Client: This site on an LpdD-like chaperone-like domain-containing protein from Eubacteriales poses a chemical problem: its largely helical surface mixes hydrophobic side chains with acids and lysines. How does an antibody Fv cover the former while accommodating the charges?

The target sequence is: MEDMIEIKRTKGRVSLKLNAIHLGEDLCIIITGGDRPHLGAITVGSKDVEASTFCFPKHKEDHITKVLYELFTASFDKNIVLCCGIHVDKIMKSEIDAISALCIEMIEELKSIINV

The starting Fv is: VH: QVQLQESGPGLVKPSETLSLTCTVSGGSVISRYSWQGWIRQPPGKGLEWIGSIYYDGSTYYNPSLKSRVTISVDTSKNQFSLKMNSMTAADTAVYYCARMLEFGFDDDEDVIRAFVHYWGQGTLVTVSS VL: QSALTQPPSVSGAPGQRVAISCTGSSANTGDDDNIHWYQQLPRTAPKLLIYGNRVRLSGVPDRFSGSQSGTSASLVITGLQPEDEADYFCQSFESSNGIVVFGTGTKVTVL

Predicted starting complex, target first:
Amino acid sequence: MEDMIEIKRTKGRVSLKLNAIHLGEDLCIIITGGDRPHLGAITVGSKDVEASTFCFPKHKEDHITKVLYELFTASFDKNIVLCCGIHVDKIMKSEIDAISALCIEMIEELKSIINV
Amino acid sequence: QVQLQESGPGLVKPSETLSLTCTVSGGSVISRYSWQGWIRQPPGKGLEWIGSIYYDGSTYYNPSLKSRVTISVDTSKNQFSLKMNSMTAADTAVYYCARMLEFGFDDDEDVIRAFVHYWGQGTLVTVSS
Amino acid sequence: QSALTQPPSVSGAPGQRVAISCTGSSANTGDDDNIHWYQQLPRTAPKLLIYGNRVRLSGVPDRFSGSQSGTSASLVITGLQPEDEADYFCQSFESSNGIVVFGTGTKVTVL
């Protein structure tokens, strides 16, 4: 895949990866990590389209996809799909905080890379 | 993109009730995991959170104000509102409507890190006889 | 209710460093990554500047940095610029009771 962007972040046992793929001017963003990555939630939308979110049963990644979508679309007006699948066995409070901070850091780095 | 706009009177008499409405555009007034709320700022002073309503309808109020504050949602108009009774000169402030976003992740643990992402422009409410 | 105390004002010449403290009264202890920072330019609504003590939002220059140590969080501006003249607020969220706490606010003046 040409023009795939990859960003990695680690704090303690929390390791996350962001991949972004251009579909022309539009973006597909995928965030995965933890000890057993999977697909938990998807948020899709654009500047002029109200976002839609789907979360698979027993997953909570829609917290992440919804927040990151809102932060990203403040400066990006094309179509976007943002997917997230993070799993950490017996996750601790400090690790939930790490996930949120690292996710925002990766999204803000992505904005810088694509100059938005 | 979500936008918020306050509407309501700029002048309120002492002891009367303030009613403000926030119109949400570019998105639904109810969105899962979001909070709609009100924050005020007296001229030249800091920010004071008044209260919030969570997407499930739960309300949360600043303990110092809760006896005279009600926040509600009207989904048919895509609006949320502030009602504040017994206004005094100390309540003169710029009133912002706001929408907070939250992070959470754990199914069994309620770890919420809410922050304000969307702000209205603010509306000055003066309490004067 | 919890309180977050900030100095009322700080000032510096262009190019200098200023620091703004945010100190909790009872609920803010230790190395917790839960303080957010807002910038309020004159006659505008605030906007989020720093998430979770240290994470800069889009468009926030590298000269802004955040940290937490002990009972307080800090926002530091290095290489102060005229456009940094604004009010700055810290904020925490008490998840157990849904309470939002703003700091007392700091006016940054560029000399």

Consultant: All structures and binding effects here are computed, not measured. Numbering is sequential along each chain, and residues marked heavy or light are the antibody's. Each design is compared with the reference, the best so far.

Client: Take leucine in place of heavy Glu102 and glycine in place of heavy Phe103, in CDR-H3. The glutamate touches target His63, the phenylalanine target Ile64, Val67, Leu68, Ser100 and Ile104. Briefly, the effect on binding?

Consultant: They are predicted to impair it severely. No reliable pose emerges. Glycine probably leaves a hydrophobic patch uncovered and loosens the loop, but the mutations cannot be judged separately.

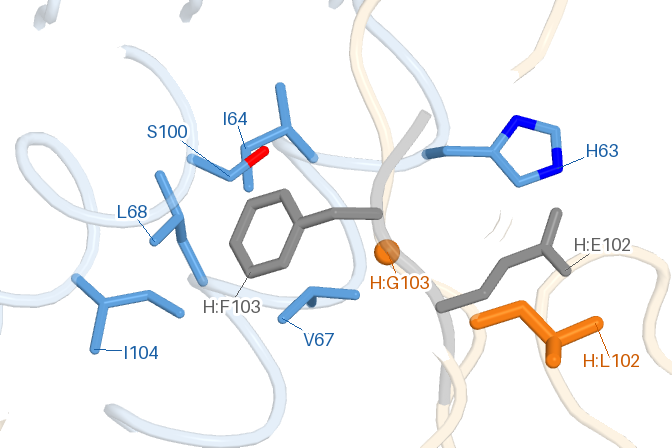
Heavy Glu102 to leucine and Phe103 to glycine near target His63, Ile64 and Val67, with old side chains gray, new ones orange and target residues blue. Only one of the repeated predictions is pictured each time, with dashes for its possible hydrogen bonds; a bond that most other predictions lack is treated as absent in the text.

Client: Light Ser58 hydrogen-bonds through its backbone to target Glu108. With leucine in its place, does binding go down?

Consultant: No, predicted binding stays about level. The bond survives, needing no particular side chain. Leucine adds contact with target Lys111 and Ser112, apparently to little benefit.

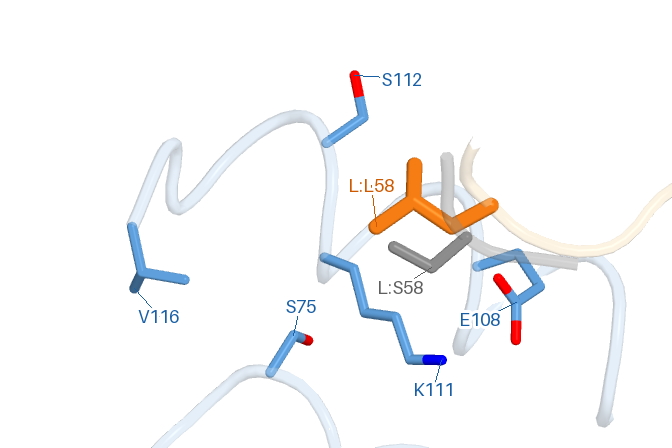
Light Ser58 to leucine, with target Glu108, Lys111 and Ser112.

Client: Heavy Ser28 makes a backbone hydrogen bond to target Glu50. How would you classify glutamine in its place?

Consultant: Essentially unchanged, by prediction. Glutamine rests against Glu50 and the bond disappears, suggesting that it matters little.

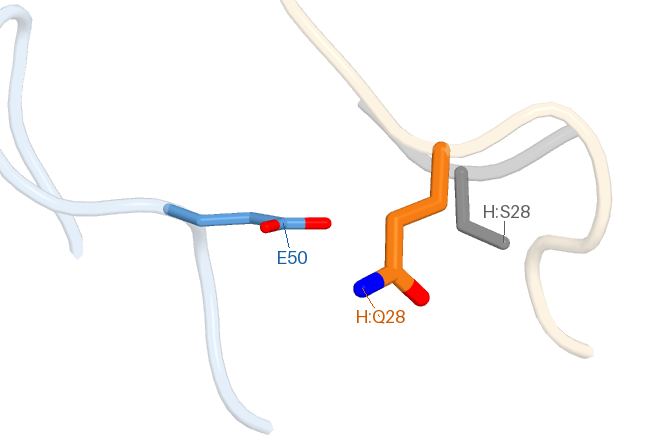
Heavy Ser28 to glutamine, with target Glu50.

Client: Light Tyr51, in the framework, hydrogen-bonds to target Ser100 and lies against it and Ile104. Does valine in its place gain affinity?

Consultant: No, it reduces predicted affinity. Valine only grazes Ile104, and is probably too short to cover the surface that the ring does.

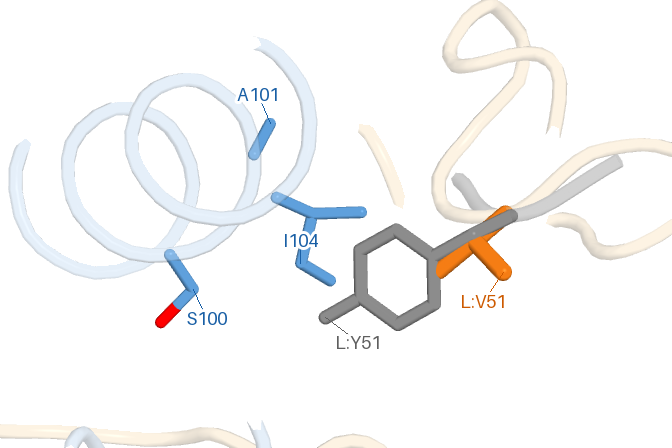
Light Tyr51 to valine, with target Ser100, Ala101 and Ile104.

Client: Light Leu57 sits against target Glu108. What does histidine in its place do to complex formation?

Consultant: It is predicted to be strongly disfavoured, with no dependable pose. A rigid, polar ring may fit poorly where leucine meets the glutamate's carbon stem, though that contact hardly explains so large a loss.

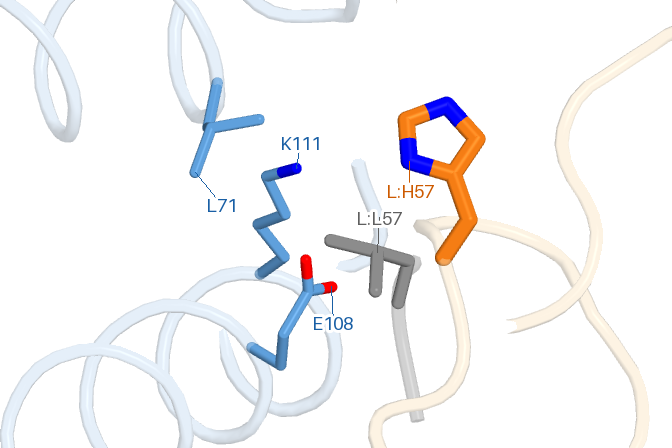
Light Leu57 to histidine, with target Leu71, Glu108 and Lys111.

Client: Next, glycine in place of heavy Asp106, which grazes target Ile96, and glutamate in place of heavy Asp110, which has no stable contact. What is the expected effect?

Consultant: They are expected to enhance binding, and this design becomes the reference. The Gly106 backbone hydrogen-bonds to target Lys60, while Glu110 finds no lasting partner here. Glycine may let the loop turn more easily and removes a charge near hydrophobic surface, but neither mutation can take sole credit.

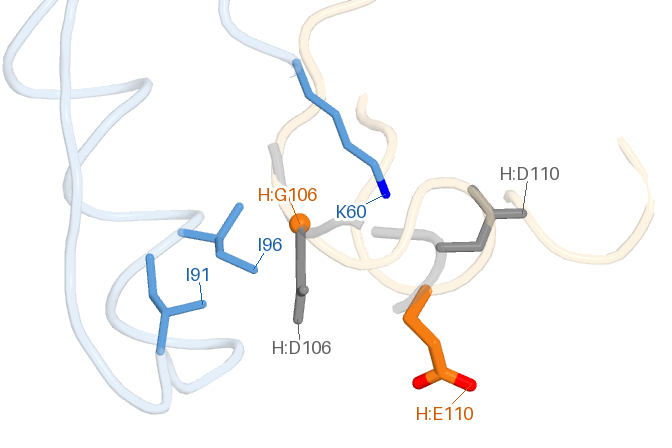
Heavy Asp106 to glycine and Asp110 to glutamate, with target Lys60, Ile91 and Ile96.

Client: Heavy Val111 nestles against target Lys93 and Ile96. Briefly, leucine in its place and binding?

Consultant: It is predicted to impair it. Leucine keeps the same partners. Elsewhere, heavy Asp107 gains a salt bridge to target Lys60, and light Tyr51 loses target Ser100. These shifts offer no clear explanation.

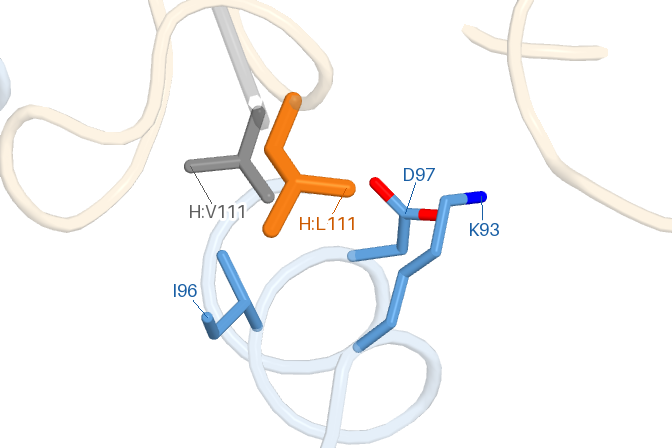
Heavy Val111 to leucine, with target Lys93, Ile96 and Asp97.

Client: In the reference, heavy Phe103 touches target Ile64, Val67, Ser100 and Ile104. With valine in its place, does binding go down?

Consultant: No, predicted binding goes up, making this the reference. Valine keeps Val67 and Ser100. Heavy Asp107 pairs with target Lys60 and heavy Arg32 reaches target Lys66, although light Tyr51 loses Ser100. A compact hydrophobic side chain may let the loop settle better while still covering Val67.

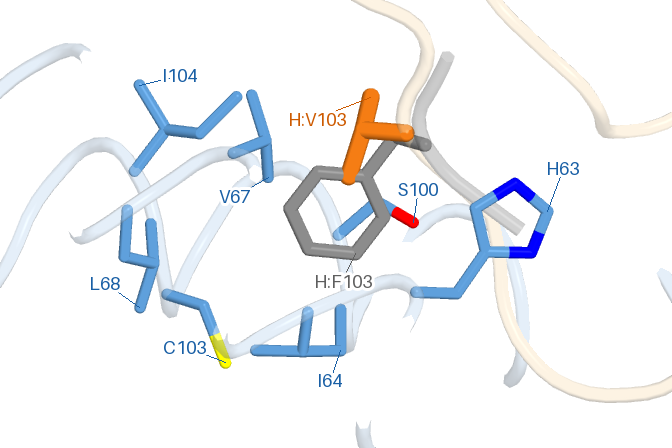
Heavy Phe103 to valine, with target Ile64, Val67, Ser100 and Ile104.

Client: Heavy Gly104 only brushes target His63, Ile64 and Ser100. How would you classify phenylalanine in its place?

Consultant: Predicted binding is decreased. The ring lies on His63, while heavy Glu102 and Ile112 lose contact with that residue. Added bulk probably displaces its neighbours.

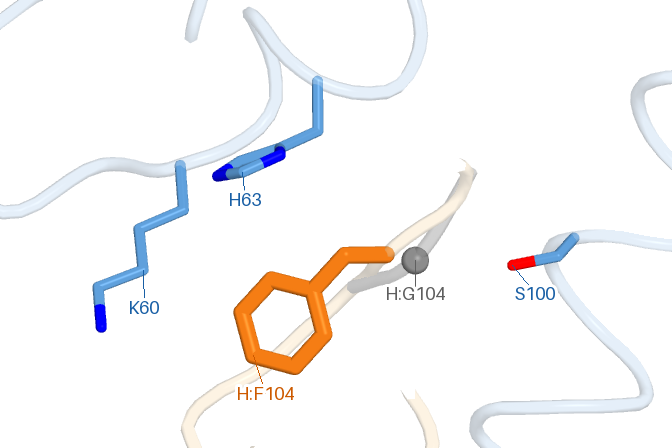
Heavy Gly104 to phenylalanine, with target Lys60, His63 and Ser100.

Client: Light Val55 contacts target Ile104 and Glu105. Does isoleucine in its place gain affinity?

Consultant: Yes, predicted affinity improves, and this becomes the reference. Isoleucine contacts target Ala101 and Glu105. Its extra carbon may fill the space beside the small alanine, and a close approach of like charges between light Arg54 and target Lys11 also disappears.

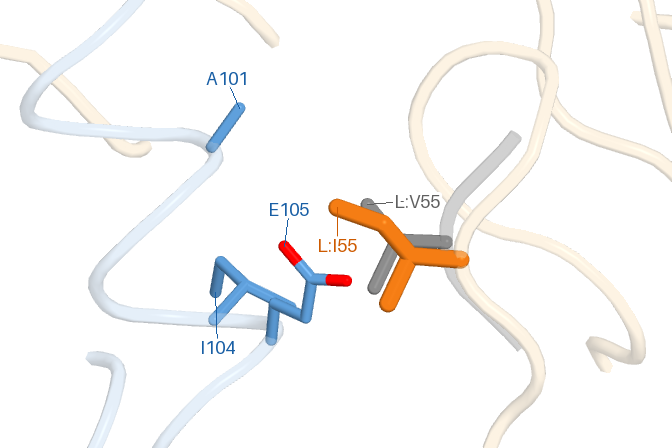
Light Val55 to isoleucine, with target Ala101, Ile104 and Glu105.

Client: Heavy His117 rests on target Leu71. What does aspartate in its place do to complex formation?

Consultant: It is predicted to be disfavoured. Aspartate holds no steady contact, and heavy Phe115 loses target Val67, though heavy Arg99 gains a salt bridge to target Glu70. A short acid probably suits neither the leucine nor the neighbouring glutamate.

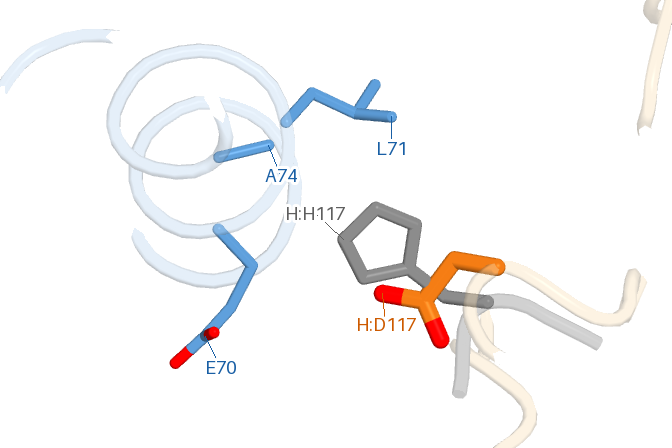
Heavy His117 to aspartate, with target Glu70, Leu71 and Ala74.

Client: Heavy Val111 still touches target Lys93 and Ile96. What is expected of leucine in its place on this reference?

Consultant: It is expected to have little effect, so valine stays. Leucine keeps both partners, and heavy Asp108 forms a salt bridge with Lys93. The earlier penalty seems to depend on the surrounding sequence, but the extra size helps in neither setting.

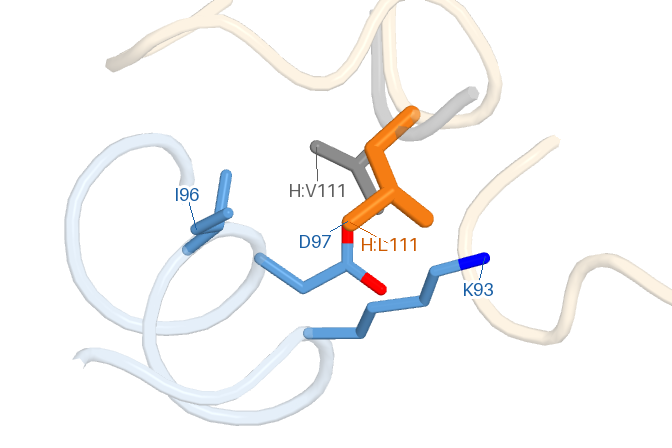
Heavy Val111 to leucine, with target Lys93, Ile96 and Asp97.

Client: Take isoleucine in place of heavy Glu102, now hydrogen-bonded to target His63, and lysine in place of light Ser96, which has no stable contact. Briefly, their effect?

Consultant: They are predicted to impair binding severely. Isoleucine touches His63 but cannot hydrogen-bond through its side chain, and the lysine finds no partner. Losing that bond is a plausible cause. Both designs replacing Glu102 fare badly, though each carries another mutation.

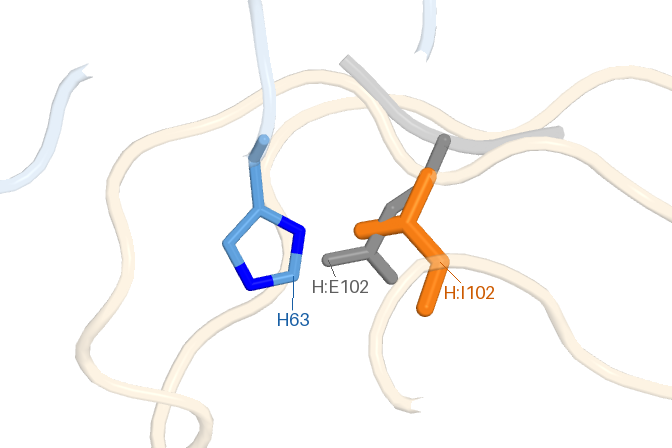
Heavy Glu102 to isoleucine, with target His63.

Client: Heavy Arg32 forms a salt bridge with target Asp62 and touches Lys66, while heavy Gly104 skims target His63, Ile64 and Ser100. With lysine in place of each, does binding go down?

Consultant: Yes, predicted binding falls. Lys32 keeps the bridge but loses Lys66. Lys104 lies on His63, and heavy Val103 loses Ser100. Crowding at position 104 would agree with the phenylalanine result, but either mutation could contribute.

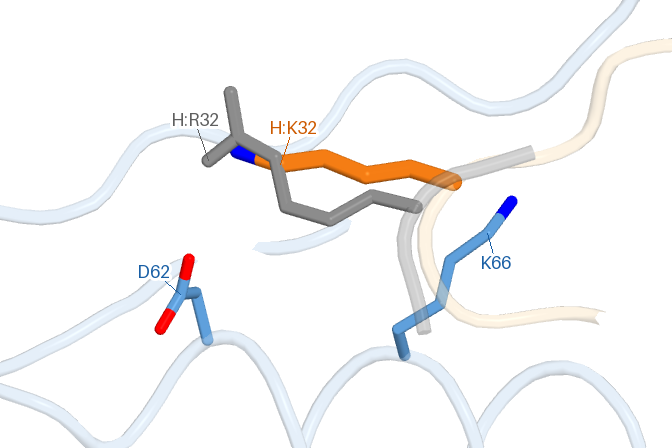
Heavy Arg32 to lysine, with target Asp62 and Lys66.

Client: Which design is best overall?

Consultant: The one carrying heavy Val103, Gly106 and Glu110 with light Ile55. It has a confidently modelled interface and is predicted to bind far better than the start.

Its sequence is: VH: QVQLQESGPGLVKPSETLSLTCTVSGGSVISRYSWQGWIRQPPGKGLEWIGSIYYDGSTYYNPSLKSRVTISVDTSKNQFSLKMNSMTAADTAVYYCARMLEVGFGDDEEVIRAFVHYWGQGTLVTVSS VL: QSALTQPPSVSGAPGQRVAISCTGSSANTGDDDNIHWYQQLPRTAPKLLIYGNRIRLSGVPDRFSGSQSGTSASLVITGLQPEDEADYFCQSFESSNGIVVFGTGTKVTVL

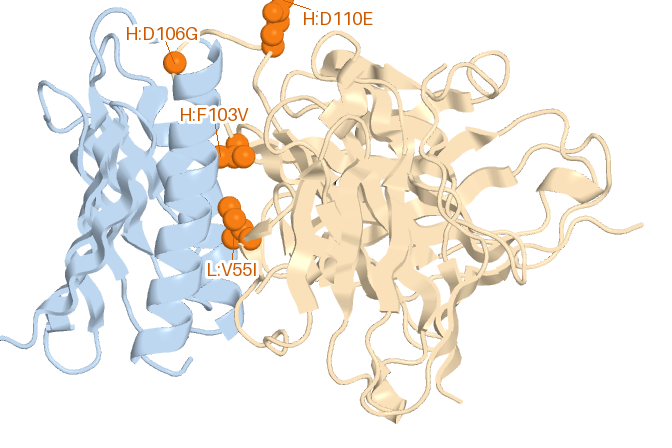
The whole final complex, with the target pale blue, the antibody pale orange and side chains that differ from the start as orange spheres.

Client: So what does this target want from a binder?

Consultant: The predictions favour well-fitted hydrophobic cover bordered by polar partners. Heavy Leu101, Val103 and Phe115 cover target Val67, heavy Phe115 and His117 meet Leu71, and heavy Phe105 reaches Ile86, Ile91 and Ile99. Light Tyr51, Ile55 and Leu57 follow the target helix from Ala101 to Glu108.

Around these, heavy Arg32, heavy Arg113 and light Arg54 pair with target Asp62, Asp97 and Glu105, respectively. In the final model, heavy Asp107 and Glu110 pair with target Lys60 and Lys93, and heavy Glu102 and Tyr118 hydrogen-bond to target His63 and Glu70.

Size matters by position. The predictions favour compact valine at heavy 103, the slightly larger isoleucine at light 55, and glycine at heavy 104 and possibly 106. Heavy 28 and light 58 tolerate the mutations tried. They argue against valine at light 51, histidine at light 57, an acid at heavy 117 and bulk at heavy 104, and, less certainly, against stripping the side chain from heavy 103 or making heavy 102 hydrophobic.